The target is Pcc1, an archaeal protein annotated as a transcription factor. Its binding site combines an exposed β-strand with the helices beside it. An 88-residue minibinder pairs its third strand with that strand and lays its second helix against the helical surface.

Target sequence: MTAHEAVLVLRGESIERLSTLKASISVDDPESFSIKMDHEAVEMHIIVQSNNMRTLRNTMDDILACIAAVETTLEQIE

Starting binder: GEEFEAEIVPEGEVEVELEEELSEEMEEMVEEVVEEAKKLGIGLKKIKAKKAKNLAIASFFLSMILRAILLIKKNKSKTDYTFSFKVI

Backbone model:
């Protein structure tokens, strides 16, 4: 039995911006990953676990694409 | 199992700490990621790999680092990314 775990941690944003990112990422399929906010460190932790490497890659790709789209949108609105 | 970790920052130096034995293919991939980071001024800290023997897993990890580097540069992001991966 082989399990894979990928964790992406975002730092250096405000809590407000991280919360916006979390809300946007969570709209699709929240059962595919976990998001934990660390208010003291001002970090967002995104945890993905899967027994299938292809599923893990696709989930991480979707998350990164979502982050990129949200950041582009936020830059235009300020 | 295999463990990987990297911290990608908007500005900084490139530090690489990998296991002693690397395949030629893995070394080329690491070099490509390092060169791109240096070209763009993106910092790579805490690039660590343990028991990195599965080429497909290593390729996935390094490609994710490269994507984060490009995302930071394209969007002029001020965000630090730490990506870790392990086989349990």
């Amino acid at each position: 039995m082989t399990a894979h775990e990928a964790v992406l941690v975002l730092r250096g944003e405000s809590i407000e911006r991280l919360s916006t990112l979390k809300a946007s990422i969570s709209v699709d399929d929240p059962e595919s990953f976990s998001i934990k906010m660390d208010h003291e460190a001002v970090e967002m932790h995104i945890i993905v676990q899967s027994n299938n490497m292809r599923t893990l890659r696709n989930t991480m790709d979707d998350i990164l694409a979502c982050i990129a789209a949200v950041e582009t949108t936020l830059e235009q609105i300020e | 199992g295999e463990e990987f970790e990297a911290e990608i920052v908007p500005e900084g130096e490139v530090e690489v700490e990998l296991e002693e034995e690397l395949s030629e293919e893995m070394e080329e991939m690491v070099e490509e990621v390092v060169e791109e980071a240096k070209k763009l001024g993106i910092g790579l800290k805490k690039i660590k790999a343990k028991k990195a023997k599965n080429l497909a897993i290593a390729s996935f990890f390094l490609s994710m680092i490269l994507r984060a580097i490009l995302l930071i540069k394209k969007n002029k992001s001020k965000t630090d990314y730490t990506f870790s991966f392990k086989v349990i």

All structures and outcomes here are computed rather than measured, with each mutant's effect inferred from its predicted interface. Residues belong to the binder unless marked as the target's.

## Mutant 1

Y81W and K86N, both in the pairing strand, leave computed binding about level with the start. Tryptophan keeps tyrosine's contacts with target L8 and L10 and also reaches target L64 and I67. Asparagine retains the backbone hydrogen bond to target E5 but loses the salt bridge. Gain and loss may cancel, and the start remains the best design so far.

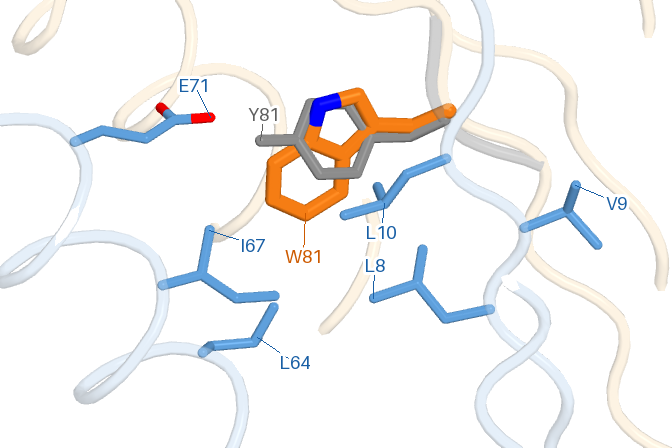
Y81W near target L8, L10, L64 and I67, with the old side chain gray, the new one orange and target residues blue. Dashes in these pictures mark polar contacts in a single prediction; the discussion ignores those that don't recur across predictions.

## Mutant 2

Together, D80L, Y81E and F83R are predicted to impair binding severely. No reliable pose emerges, so the new contacts are unknown. Y81 had rested on target L8 and L10, and F83 on target A6 and M60. Burying charges among these nonpolar groups is probably costly, although no mutation is tested alone.

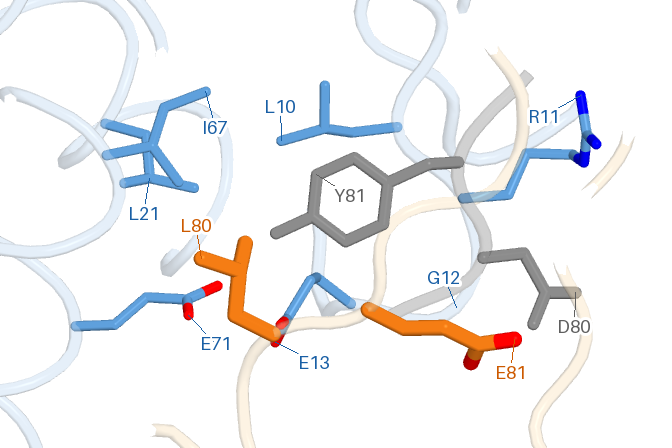
D80L and Y81E laid onto the earlier pose, near target L10 and R11.

## Mutant 3

Computed binding goes down with M64L, T79S and Y81F. Methionine spanned target M60 and L64, whereas the shorter leucine reaches only the former. In the loop, serine gains a hydrogen bond to target E71 but gives up threonine's packing against target L10 and E13. Phenylalanine preserves tyrosine's contacts, so thinner packing at the other two sites is a plausible cause.

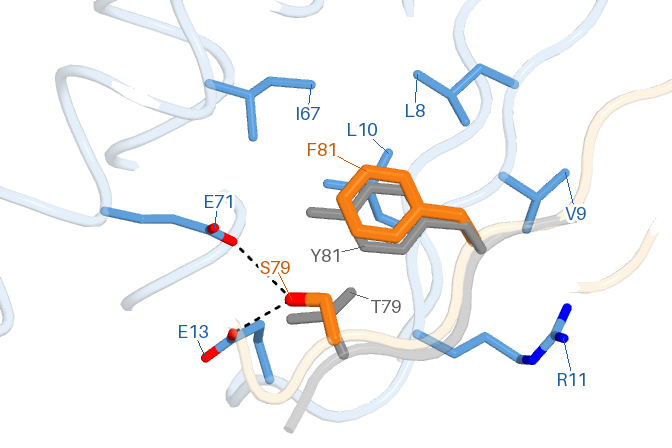
Y81F and T79S near target L8, L10, E13 and E71.

## Mutant 4

The combination S63W, N75K and T79V is expected to hurt greatly. On the helix, a bulky tryptophan against target R57 and D61 replaces serine's hydrogen bond to that arginine, while K75 meets target E71. V79 leaves target L10 and E13 for target G12. Crowding of a charged patch and a loosened loop could both contribute.

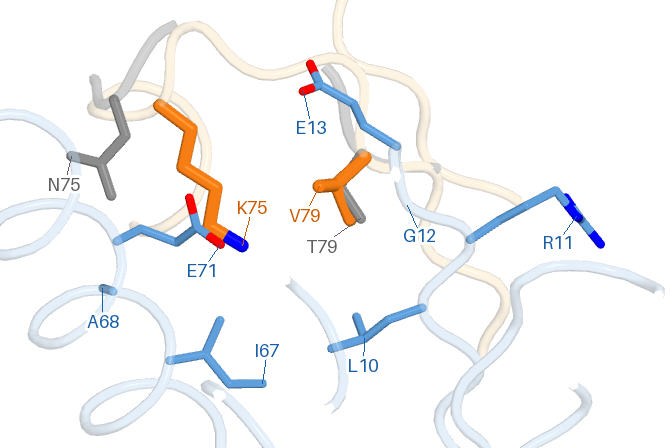
T79V and N75K near target L10, G12, E13 and E71.

## Mutant 5

T79K with I88L is predicted to impair binding. Lysine stays on target L10 but trades the hydrogen bond to target E13 for a salt bridge with target E71. The terminal leucine keeps its hold on target A3 and adds target E5. The contacts do not readily explain the decline, though exposed salt bridges often yield little because water competes for both charges.

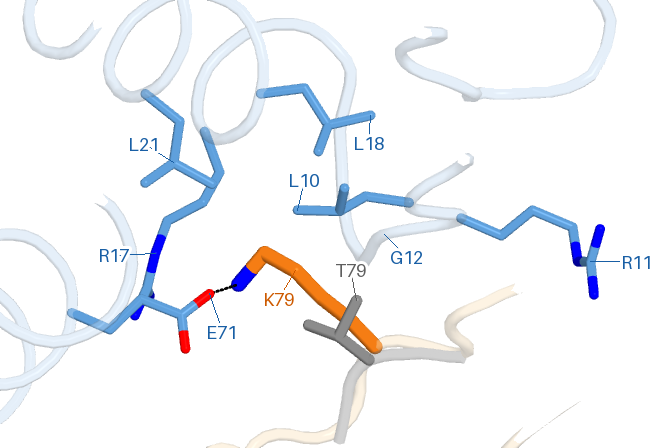
T79K near target L10 and E71.

## Mutant 6

With T79N, D80L and I88Q, computed binding hardly moves. N79 exchanges threonine's contacts for a hydrogen bond to target E71. L80 maintains backbone pairing with target R11, although E7 and T82 lose their polar contacts with that arginine. Q88 touches target T2 but gives up the backbone bond to target A3. The rearrangement appears tolerated, but it is not kept.

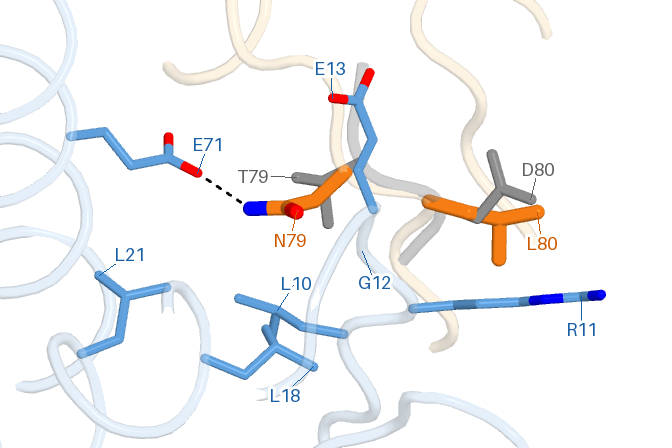
T79N and D80L near target R11, E13 and E71.

## Mutant 7

S63V alone is expected to make little difference. Valine has no hydroxyl to hydrogen-bond with target R57 and finds no lasting contact in its place. This suggests that serine's bond contributes little.

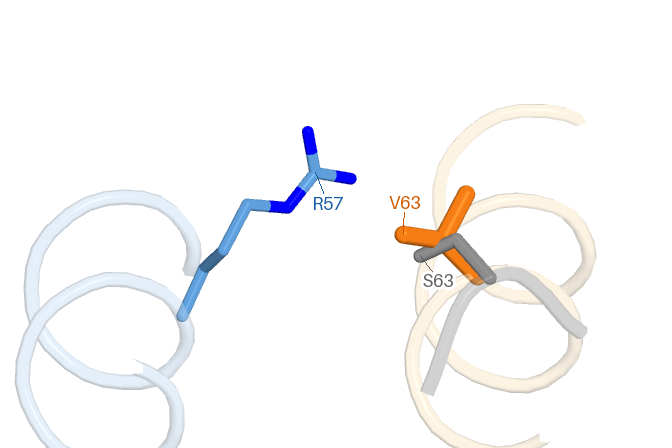
S63V beside target R57.

## Mutant 8

Predicted binding is essentially unchanged by S84L. The backbone bond to target V7 persists, and leucine adds side-chain packing on the same valine. Elsewhere, V87 gains target H4 while F83 loses target A6. Position 84 seems to serve mainly through its backbone.

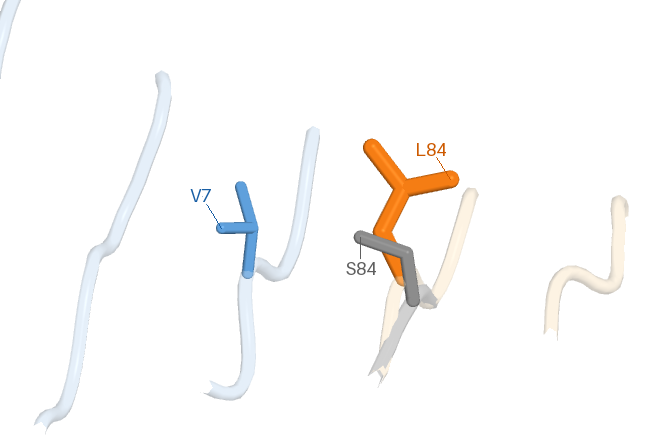
S84L beside target V7.

## Mutant 9

Shortening two side chains through I57V and F85A lowers computed binding. The F85 ring lay between target H4 and A6 on the strand and target M53 and L56 on the helix. Alanine only grazes the strand, and V57, like the isoleucine before it, makes no firm contact. Together they probably leave this nonpolar region underfilled.

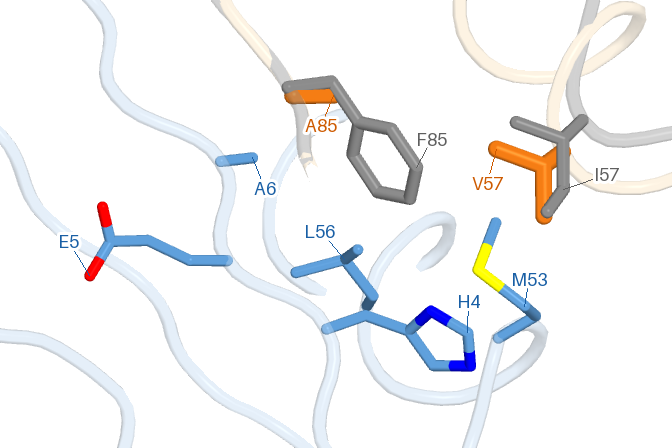
F85A and I57V near target H4, A6, M53 and L56.

## Mutant 10

F4Y, I65V and I88Q, still on the starting sequence, are predicted to improve binding. Positions 4 and 65 have no stable target contact before or after. Glutamine shifts the terminus from target A3 to target T2 and a backbone hydrogen bond with target H4, while D80 gains a salt bridge to target R11. Polar contacts or internal packing could be responsible, and all three mutations pass into the best design so far.

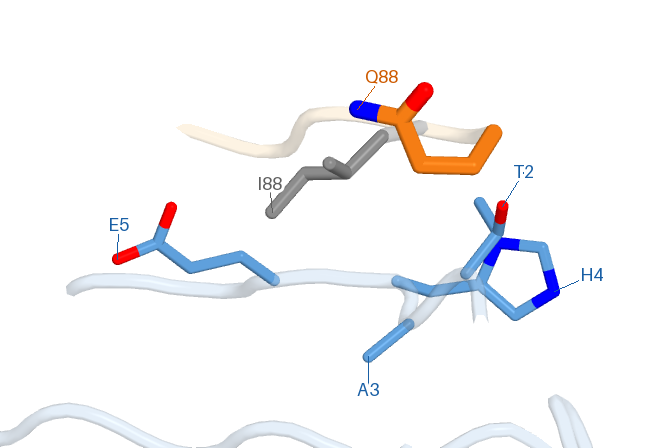
I88Q near target T2, A3 and H4.

## Mutant 11

R67K is expected neither to help nor to hurt. Lysine preserves the salt bridge from the helix to target D61 and adds contact with target L64. A positive charge seems sufficient here, whichever side chain supplies it.

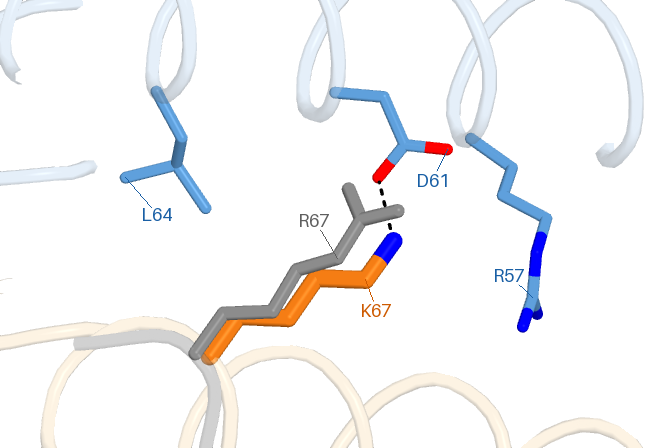
R67K near target R57, D61 and L64.

## Mutant 12

Computed binding holds steady with Y81F and F85V. F81 still covers target L8 and L10, suggesting that the hydroxyl is dispensable. V85 loses the ring's packing, but I57 now meets target M53 and F60 reaches target A6 and L56. These neighbors may compensate more fully than in mutant 9, where position 57 was also shortened.

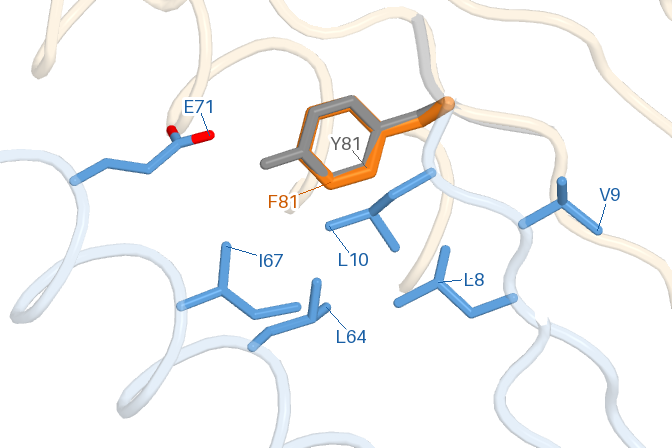
Y81F near target L8 and L10.

## Mutant 13

The helix mutations I57V, S63T and L71K are expected to hurt. Positions 57 and 63 make little or no target contact in either form. Lysine keeps leucine's contact with target A68 and adds target I67, but brings a charge to a nonpolar patch. That mismatch may explain the decline, as may lost salt bridges from K78 to target E13 and from D80 to target R11.

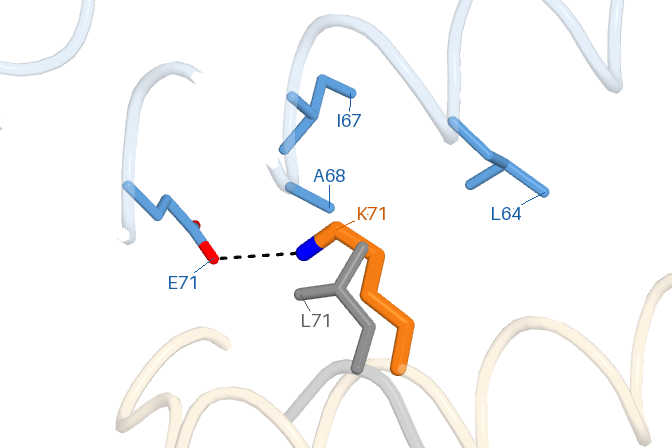
L71K near target I67 and A68.

## Mutant 14

Computed binding goes up with A68I alone. Alanine made no stable contact, whereas isoleucine extends from the helix to target L64. I57, F60 and F83 also gain packing on target M53, L56 and A6, respectively. A closer hydrophobic fit is the likely reason, and A68I joins the best design so far.

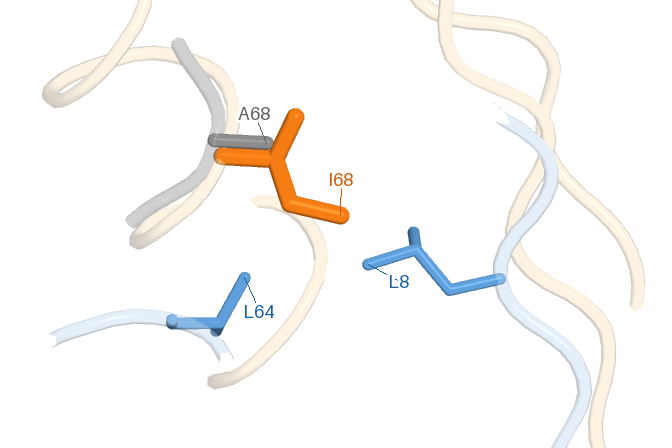
A68I near target L8 and L64.

## Mutant 15

F60L, L71M and T82L have little net effect on predicted binding. L60 holds target M53 and R57 but loses target L56. M71 stays on target A68 while exchanging target L64 for target I67, and L82 keeps the backbone bond to target V9. The two helix sites appear to accept other sizeable nonpolar side chains.

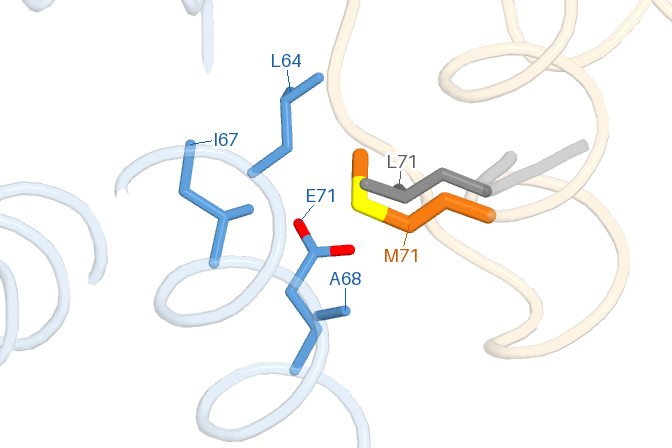
L71M near target L64, I67 and A68.

## Mutant 16

The loop mutations K76L and T79N are expected to help. Lysine only brushed target E75, whereas leucine packs against it. Asparagine keeps target L10 but releases target E13. Nearby, N75 gains contact with target A68 and a hydrogen bond to target T72, and S77 meets target E71. The loop may sit better against the target helix, although neither mutation is isolated. Both are kept.

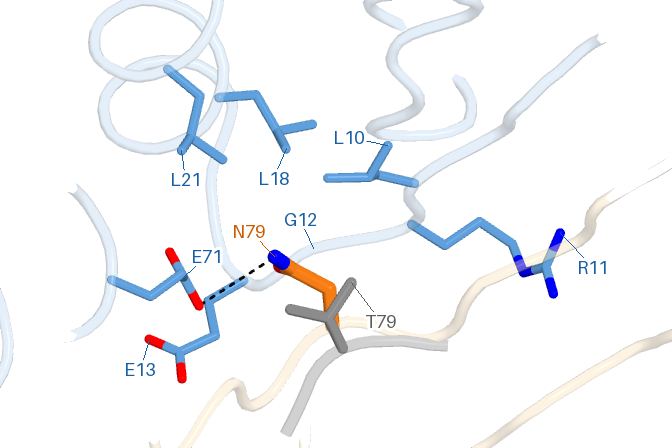
T79N near target L10, E13 and E71.

## What the target favors

The best design overall is mutant 16, which carries F4Y, I65V, A68I, K76L, T79N and I88Q and is predicted to bind far better than the start.

Final binder: GEEYEAEIVPEGEVEVELEEELSEEMEEMVEEVVEEAKKLGIGLKKIKAKKAKNLAIASFFLSMVLRIILLIKKNLSKNDYTFSFKVQ

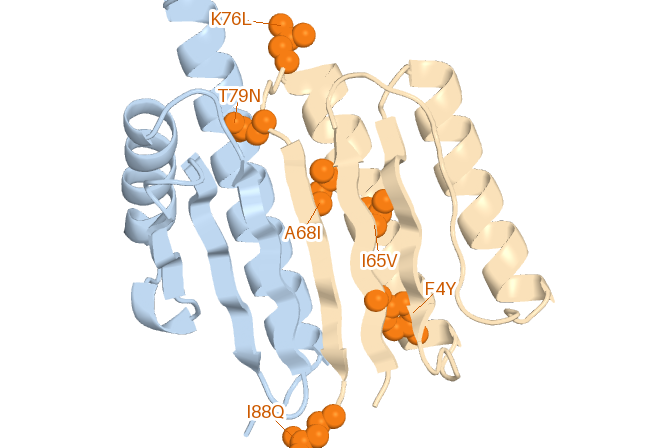
The final complex, with the target pale blue, the binder pale orange and side chains that differ from the start as orange spheres.

The predictions favor a strand whose backbone at positions 80, 82, 84 and 86 pairs with target R11, V9, V7 and E5. Between these positions, an aromatic residue at 81 covers target L8 and L10, and F83 covers target M60. F85 shares the region around target M53 and L56 with I57 and F60, and a smaller residue seems tolerable when those neighbors fill in.

On the helix, the predictions favor sizeable nonpolar residues at 60 and 71, a positive charge at 67 facing target D61, and isoleucine over alanine at 68, although its direct contact does not persist in the final model. In the loop, they favor L76 together with N79. They disfavor combinations that put charges at 71, 81 or 83, shrink 57 and 85 together, or place tryptophan at 63. Serine, valine and lysine at 79 also warrant caution, since each appears only alongside other mutations in designs with lower computed binding.